Antibody substitutions on a GIY-YIG nuclease family protein, one variant at a time

The target is a GIY-YIG nuclease family protein from Bacteroidota, and the sequence used here may be only one domain of it. The family is named for two short sequence motifs and includes many enzymes that cut DNA.

Target sequence: MRRSCPNGIPSGKTVDCHRSGSSNFLLLPYYTYILKSLKDGGYYFGHTKNLDIRLKQHNAGKVRSTKSRIPFVVHYVEEFSSKTEAAKREYFFKQIDGYHFLKSSGII

The binder is an antibody Fv, a heavy and a light variable domain. Residues are numbered sequentially along each chain, not by an antibody scheme.

Starting heavy and light chains: VH: EVQLVESGGGLVQPGKSLKLSCEASGFEIKYAPFHWVRQAPGRGLESVAYIIPGDAPTKYADAVKGRFTVSRDNAKNLLFLQMNILKSEDTAMYYCARLGTKPGYWGQGTMVTVSS VL: DIQMTQSPSSLPASLGDRVTINCQASQDIPGFLNWYQQKPGKAPKLLIYYDDKQLDGVPSRFSGSGSGRDSSFTISSLESEDIGSYYCQQYLKFMYTFGPGTKLEIK

A model of the two together, with the target as the first chain:
């Protein structure tokens, strides 16, 4: 039995293919995330479709802006079904009201 | 197939403890935040706890702070709600839910009844 | 916590009516609001997310809008299967809170 991922998956969607013979596929979410540097205790904000891959990229030193701060762990995650929500959420976290929310919630 | 199944509900006396489980299947829970949401009979929906992947603190509703705790076992795809010092006001259907993805996933619920 | 209010609490309506349910947050929630439908004995079902985004497969008669603290949910032409309870939910800040609900009934 070969990969069971159906053809014709919409452009721009990330899916996780499982068993052969299934017409259903799992749409992976978009993530808004906060990483914590184990080196400096500071935070990094982002959004991504694949958090495992993105974390590995950071910790392999492949991201210029974080290379000097590795290693990172995932500190906080939210998931959304749309890129728009995830991007708007990251934007909110970077604004004063959102940053105060994160501080008062004990997240940062 | 994506599925959430709650278990562990039942009839308990006030002051006692109960542990609810939520088994996730069809996806890995490593980075998925989850909710415990309850609904008293004939009443509206109430968020109880927000389970976060990572080391940030879990969030609890004021009504359950200090009495309820959540945990997860990512390897076993299990989420838990430990309920201590149960009160009659805790009587409700308890749902485990993953709400960030469309259409959202809810379990069938497990009924907790706190009565003498 | 962000408090959510919802009006009306009960809504008797006739088939074919345009119905509107209103939701107000205690502070601005720019876009981070969902609308759920719940049938008796069932888990809630998401219909509208991010104020005005309709899920795939949700009938086009369901819509939402919002600005600042205020959001609304509209059924353009009520059908018999629309009976149930409707909840708004904010997901901007913890705890993510639901409105108290609106019970929609056919007269």
């Amino acid at each position: 039995m070969r990969r069971s991922c159906p053809n014709g998956i919409p452009s721009g969607k990330t899916v996780d293919c499982h068993r052969s013979g299934s017409s259903n596929f799992l749409l992976l979410p978009y993530y808004t995330y906060i990483l914590k540097s184990l080196k400096d205790g500071g935070y990094y904000f982002g959004h991504t479709k694949n958090l495992d891959i993105r974390l590995k990229q950071h910790n392999a030193g492949k991201v210029r802006s974080t290379k000097s701060r590795i290693p990172f762990v995932v500190h906080y995650v939210e998931e959304f079904s749309s890129k728009t929500e995830a991007a708007k959420r990251e934007y909110f976290f970077k604004q004063i009201d959102g940053y105060h929310f994160l501080k008062s919630s004990g997240i940062i | 197939e994506v599925q959430l199944v709650e278990s562990g509900g039942g009839l308990v006396q006030p002051g006692k403890s109960l542990k609810l489980s939520c088994e996730a299947s069809g996806f890995e829970i490593k980075y998925a935040p989850f909710h415990w949401v309850r609904q008293a009979p004939g009443r509206g929906l109430e968020s109880v706890a927000y389970i976060i992947p990572g080391d940030a603190p879990t969030k609890y509703a004021d009504a359950v702070k200090g009495r309820f705790t959540v945990s997860r076992d990512n390897a076993k795809n299990l989420l838990f709600l430990q309920m201590n010092i149960l009160k009659s006001e805790d009587t409700a259907m308890y749902y485990c839910a993953r709400l960030g993805t469309k259409p959202g996933y809810w379990g069938q619920g497990t009924m907790v009844t706190v009565s003498s | 916590d962000i408090q959510m209010t919802q009006s009306p609490s009960s809504l008797p309506a006739s088939l074919g009516d345009r119905v509107t349910i209103n939701c107000q947050a205690s502070q601005d929630i720019p876009g981070f609001l969902n609308w759920y439908q719940q049938k008796p004995g069932k888990a809630p079902k998401l219909l509208i997310y991010y104020d005005d985004k309709q899920l795939d497969g949700v009938p086009s008669r369901f819509s939402g809008s919002g600005s600042g603290r205020d959001s609304s949910f509209t059924i353009s032409s009520l059908e018999s299967e629309d009976i149930g309870s409707y909840y708004c939910q904010q997901y901007l800040k913890f705890m993510y809170t639901f409105g108290p609900g609106t019970k929609l009934e056919i007269k």

Every structure and every verdict below was computed; none was measured.

In the starting model, the heavy chain lies along a target strand. D55 and A56 in its second CDR loop pair backbone to backbone with target H75, while I52 and P53 cover target Y76 and V77. In the first loop, K30 and Y31 reach target D52. The third loop runs past target P29, E79 and S81, with K102 extending to E85. The light chain covers a neighboring patch: F32 sits on target F80, K88 and R89, Y50 and Y91 lie near E85, and L92, K93 and F94 reach F92 and F101. The site therefore mixes greasy rings with charges of both signs.

1. The first variant carried light L92->R, a substitution in the third light-chain loop. Predicted binding was greatly reduced, so the parent sequence stayed as it was. In the parent, L92 rested on target F92, and its backbone hydrogen bonded to target R89. The model could not place the arginine variant reliably, so its new contacts are unknown. A likely reason is charge: the substitution brings a positive side chain close to the target's own R89.

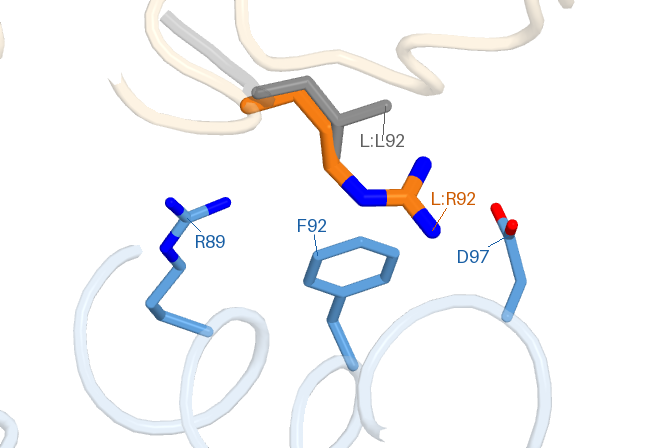
Close-up of light L92->R laid onto the parent's pose, with the old side chain in gray, the new one in orange and target residues R89, F92 and D97 in blue. Here and below, any dashes link polar atoms that lie close in one sampled model; some don't hold up in repeat predictions, and the text doesn't count them.

2. Next came heavy G26->R/Y31->F, both in the first heavy-chain loop. The pair scored about level with the parent sequence in the prediction, and it was not carried forward. G26 had only grazed target H18, and R26 found no lasting partner. Y31 had hydrogen bonded to target D52 and lain against target Y31, L51, V74 and V77. F31 lost that hydrogen bond but still covered L51, D52 and V74. The retained ring contact may explain the small effect, though two substitutions were made together.

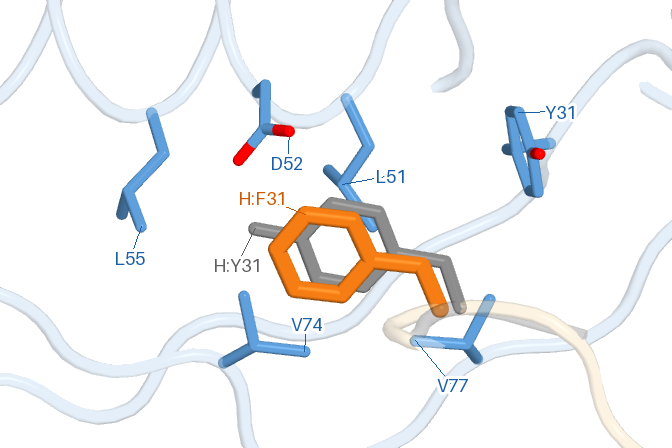
Close-up of heavy Y31->F, with target residues Y31, L51, D52, L55, V74 and V77.

3. Light F32->T changed a residue in the first light-chain loop. This variant was computed to be strongly unfavorable, and the parent sequence was kept. The phenylalanine had covered target F80, K88 and R89, a phenylalanine flanked by two long, positively charged side chains. No reliable placement came out for T32. Threonine is much smaller and has no ring, so it probably cannot fill the same space.

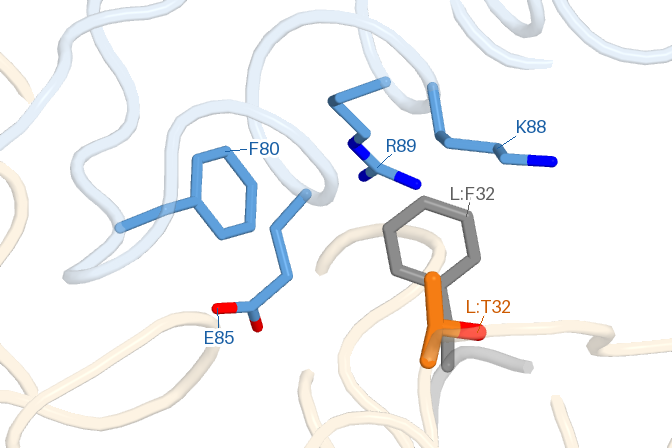
Close-up of light F32->T laid onto the parent's pose, with target residues F80, E85, K88 and R89.

4. Light F94->S removed another ring, this time from the third light-chain loop. Predicted binding was essentially unchanged, and the substitution was not adopted. F94 had lain on target Y76 and F101, and the small, polar S94 only grazed them. Elsewhere, heavy Y50 gained a hydrogen bond to the backbone of target V77 and heavy R98 gained one to target Y31, while heavy K30 and Y31 lost their polar contacts with D52. These gains and losses may roughly cancel.

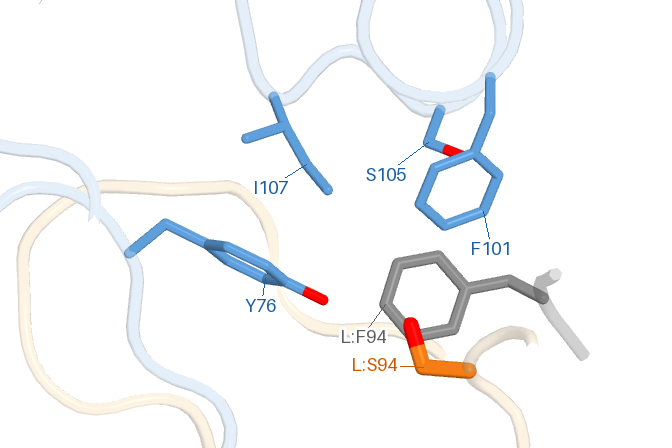
Close-up of light F94->S, with target residues Y76, F101, S105 and I107.

5. Heavy A56->G/light F32->D touched both chains at once. The variant was expected to be a far weaker binder, and the parent sequence stood. A56 had paired with the backbone of target H75 and rested on Y76 and I107; F32 had covered F80, K88 and R89. Neither new residue could be placed with confidence. Aspartate might look suited to K88 and R89, but it offers no ring to F80, which may matter more. The two substitutions cannot be separated here, so the glycine's share is unknown.

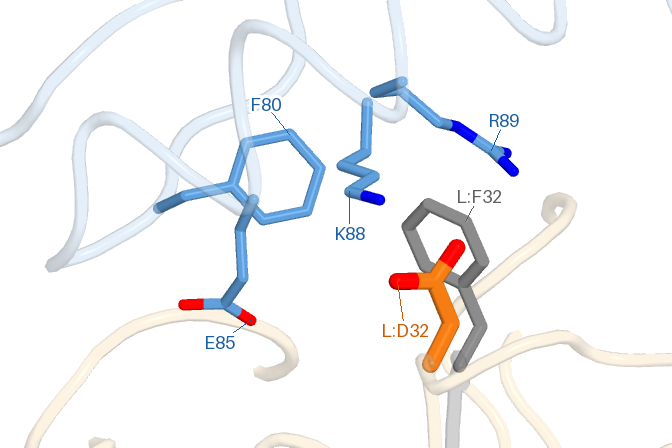
Close-up of light F32->D laid onto the parent's pose, with target residues F80, E85, K88 and R89.

6. Light Y50->H/L92->R paired a substitution in the second light-chain loop with one in the third. It scored far below the parent sequence in the prediction and was dropped. Y50 had packed against target E85 and K88, and L92 against F92. Again the model gave no dependable position for either new side chain. The arginine had already been computed to be strongly unfavorable alone, which could account for this result, so little can be concluded about histidine at position 50.

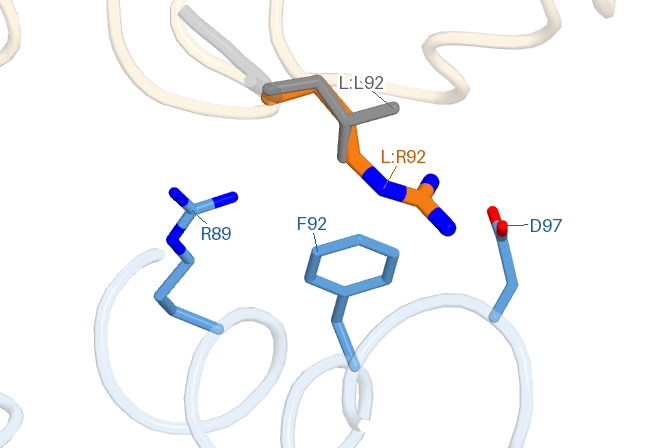
Close-up of light L92->R laid onto the parent's pose, with target residues R89, F92 and D97.

7. Light F32->L kept the position greasy but took away the ring. Predicted binding was again greatly reduced, and the parent sequence did not change. Leucine is hydrophobic and fairly large, yet the model could not settle it over target F80, K88 and R89. Greasiness alone therefore does not seem to be enough. The flat aromatic face of phenylalanine is probably part of what this patch needs.

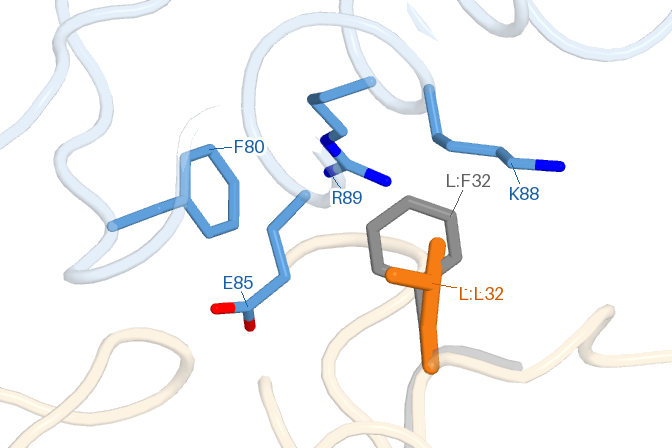
Close-up of light F32->L laid onto the parent's pose, with target residues F80, E85, K88 and R89.

8. Heavy Y31->F was then made without a companion. The variant was computed to be about as favorable as the parent sequence, which was retained. As in the earlier pair, F31 gave up the hydrogen bond to target D52 and the contacts with target Y31 and V77, but stayed on L51, D52 and V74. Heavy K102 also lost its salt bridge with E85 while picking up a contact with L27. The tyrosine's hydroxyl seems to add little here, perhaps because the ring does most of the work.

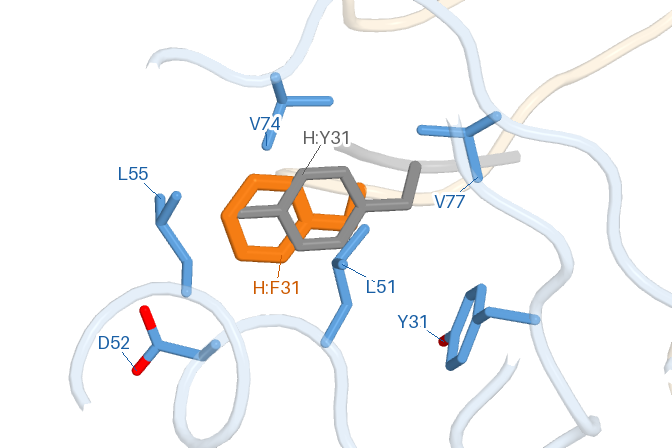
Close-up of heavy Y31->F, with target residues Y31, L51, D52, L55, V74 and V77.

9. Light Y91->K put a flexible, positively charged chain in place of a ring in the third light-chain loop. No meaningful change in binding was predicted, and the substitution was not kept. Y91 had rested on target F80 and hydrogen bonded to E85. Despite the opposite charge on E85, K91 made no steady contact. Light Y50 did gain a hydrogen bond to E85, and heavy T101 moved onto E79 and F80. Those neighbors may have made up for the loss.

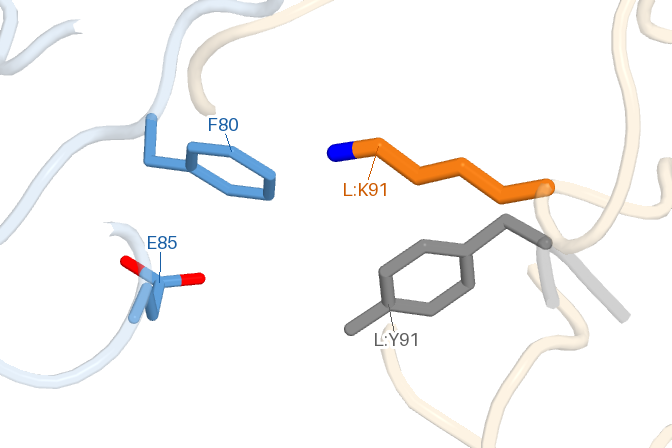
Close-up of light Y91->K, with target residues F80 and E85.

10. Heavy Y31->W placed the largest aromatic side chain at a position already occupied by a ring. Predicted binding was improved, and W31 became part of the parent sequence. The tryptophan kept everything the tyrosine had: the hydrogen bond to target D52 and the packing on target Y31, L51, V74 and V77. Contacts were lost elsewhere, including the K102 salt bridge with E85, so the contact list alone does not explain the gain. The broader ring system may simply cover this mostly greasy patch more fully.

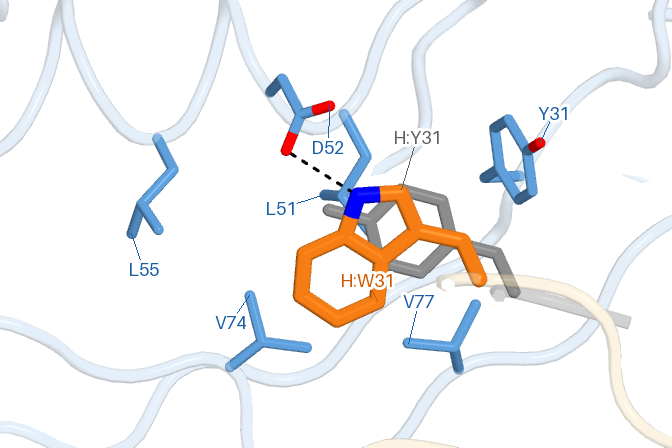
Close-up of heavy Y31->W, with target residues Y31, L51, D52, L55, V74 and V77.

11. Light L92->Y returned to the position where arginine had been tried. The variant was expected to be a stronger binder, and Y92 joined W31 in the parent sequence. The tyrosine preserved both the backbone hydrogen bond to target R89 and the packing on F92. Nearby, light Y50 gained a hydrogen bond to K88, while light K93 lost its salt bridge with D97. An uncharged aromatic side chain probably suits F92 well and avoids adding positive charge beside R89.

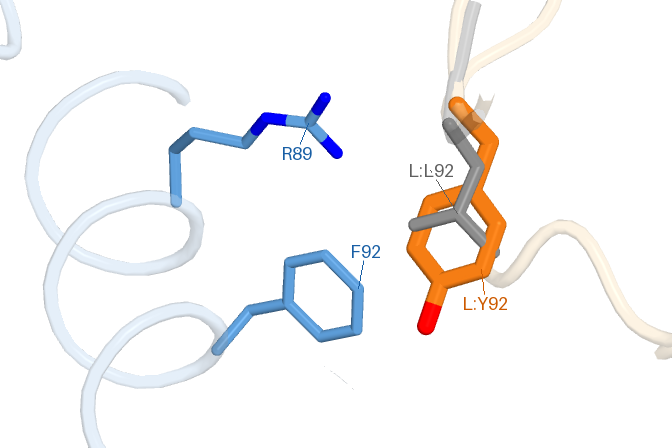
Close-up of light L92->Y, with target residues R89 and F92.

12. Heavy K30->V/light F32->Y combined the loss of a charge with a modest change to a ring. Predicted binding was greatly reduced, leaving the parent sequence in place. K30 had formed a salt bridge with target D52, and F32 had packed on F80 and R89. The model was unsure where either replacement sat. Valine cannot form a salt bridge, and tyrosine adds a polar group to a snugly packed ring. Either could be to blame, and this variant cannot say which.

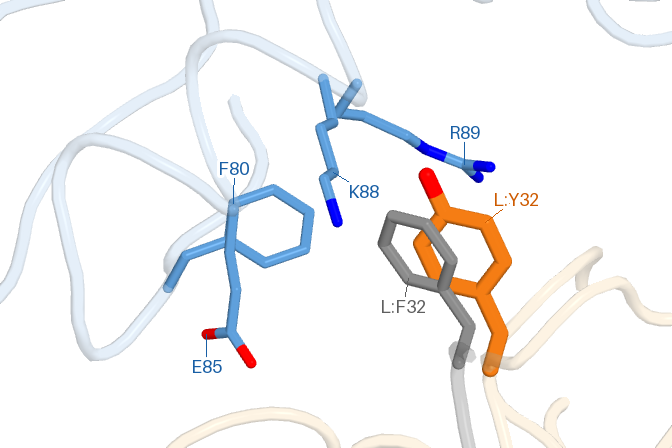
Close-up of light F32->Y, with target residues F80, E85, K88 and R89.

13. Heavy A56->P altered the second heavy-chain loop where it runs beside the target strand. The variant scored far below the parent sequence in the prediction and was rejected. Here the model did give a pose, and it is informative: P56 still touched target Y76, but the backbone pairing with H75 was gone. Neighboring D55 also lost its side-chain hydrogen bond to H75. Proline has no backbone N-H to offer, which probably disrupts this strand-like contact.

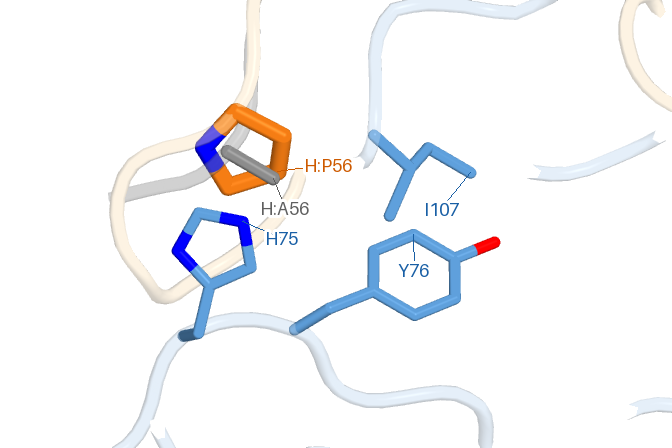
Close-up of heavy A56->P, with target residues H75, Y76 and I107.

14. Heavy P33->A/D55->R changed one residue in the first heavy-chain loop and one in the second. Together they left predicted binding unchanged, and neither was taken up. A33 only brushed target E79, where P33 had packed. R55 lost the side-chain hydrogen bond to H75 but kept the backbone pairing and the packing there. That surviving backbone contact may be why so large a change in charge had so little effect.

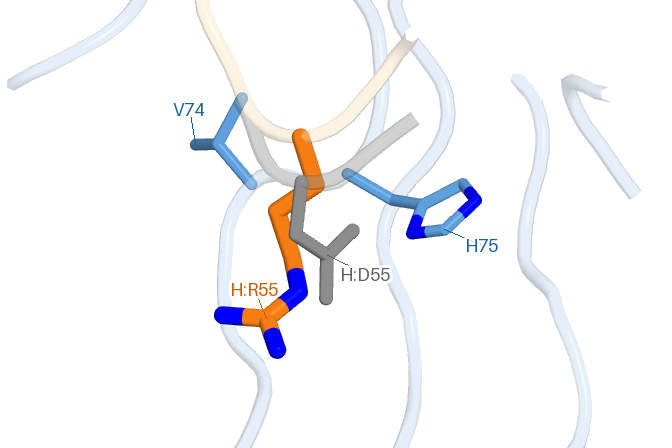
Close-up of heavy D55->R, with target residues V74 and H75.

15. Heavy K59->E reversed a charge near the end of the second heavy-chain loop. It was computed to be unfavorable, a plain step down though not a collapse, and the parent sequence was unaltered. K59 had packed on target S105, and its side chain had hydrogen bonded to the backbone there. E59 made no steady contact. The shorter, negatively charged side chain probably cannot replace the lysine's reach and hydrogen bond.

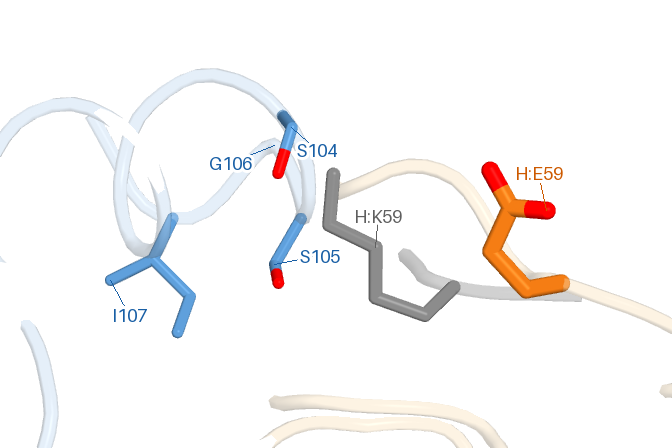
Close-up of heavy K59->E, with target residues S104, S105, G106 and I107.

16. Heavy G54->R introduced a long, charged side chain at the tip of the same loop. The variant scored neither clearly above nor clearly below the parent sequence in the prediction, and it was not adopted. G54 had only grazed target V74 and H75, and R54 did no more. Around it, D55 lost its hydrogen bonds with H75, while light K93 regained a salt bridge with D97. The side chain probably points largely away from useful partners.

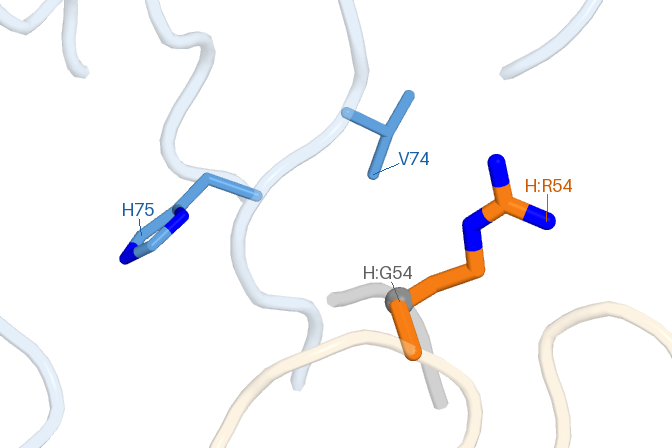
Close-up of heavy G54->R, with target residues V74 and H75.

17. Heavy I52->N/T101->S made two side chains smaller or more polar, in the second and third heavy-chain loops. Predicted binding was improved, and both substitutions entered the parent sequence. I52 had packed on target Y76. N52 packed on Y76 and V77, and its side chain hydrogen bonded to the backbone of V77. S101 stayed on P29, just as T101 had. The new hydrogen bond is a plausible source of the gain, but the two substitutions were never tested apart.

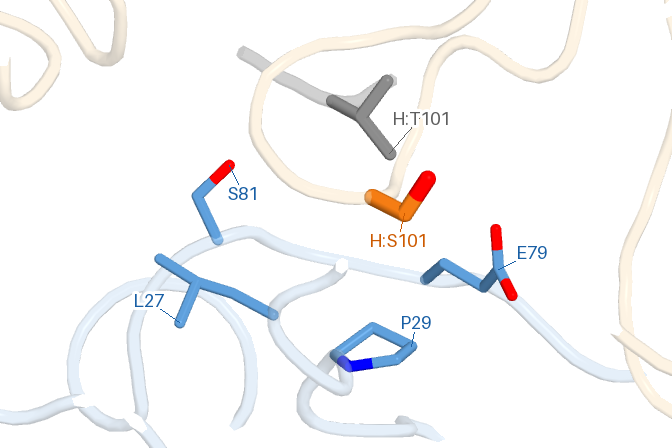
Close-up of heavy T101->S, with target residues L27, P29, E79 and S81.

The best design overall was this last one, carrying heavy Y31->W, I52->N and T101->S with light L92->Y. It is predicted to be a much stronger binder than the starting design, and its modelled interface is confident.

Final heavy and light chains: VH: EVQLVESGGGLVQPGKSLKLSCEASGFEIKWAPFHWVRQAPGRGLESVAYINPGDAPTKYADAVKGRFTVSRDNAKNLLFLQMNILKSEDTAMYYCARLGSKPGYWGQGTMVTVSS VL: DIQMTQSPSSLPASLGDRVTINCQASQDIPGFLNWYQQKPGKAPKLLIYYDDKQLDGVPSRFSGSGSGRDSSFTISSLESEDIGSYYCQQYYKFMYTFGPGTKLEIK

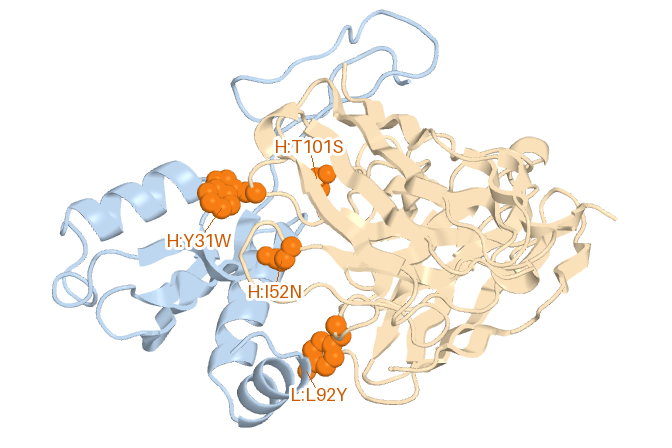
The whole final complex, with the target in pale blue, the binder in pale orange and the side chains that differ from the start shown as orange spheres.

What does this target want from a binder? The predictions favor aromatic rings at a few key positions. Light position 32, over target F80 and R89, is the most demanding: phenylalanine was favored, and threonine and leucine alone were each predicted to cost a great deal. Aspartate and tyrosine also fared badly there, but each arrived with another substitution. Heavy position 31, near D52, L51 and V74, accepts phenylalanine or tyrosine about equally and favors tryptophan. Light position 92 favors tyrosine over leucine against target F92, while arginine beside R89 is best avoided.

The heavy chain's second loop needs its backbone free to pair with target H75. The predictions favor a small alanine at position 56 and warn strongly against proline; glycine remains unresolved. Lysine suits position 59, where it reaches the backbone of S105, and glutamate does not. Asparagine at position 52 looks promising for its hydrogen bond to V77, though it shares its credit with serine at position 101.

Other positions look more forgiving. Serine at light 94, lysine at light 91 and arginine at heavy 54 changed little in the predictions, as did arginine at heavy 55 alongside alanine at heavy 33. A contact in a model is thus not always one the prediction depends on. The safer course is to protect the ring at light 32 and the strand pairing at heavy 56, then look for gains from broader aromatic side chains and well-placed hydrogen bonds.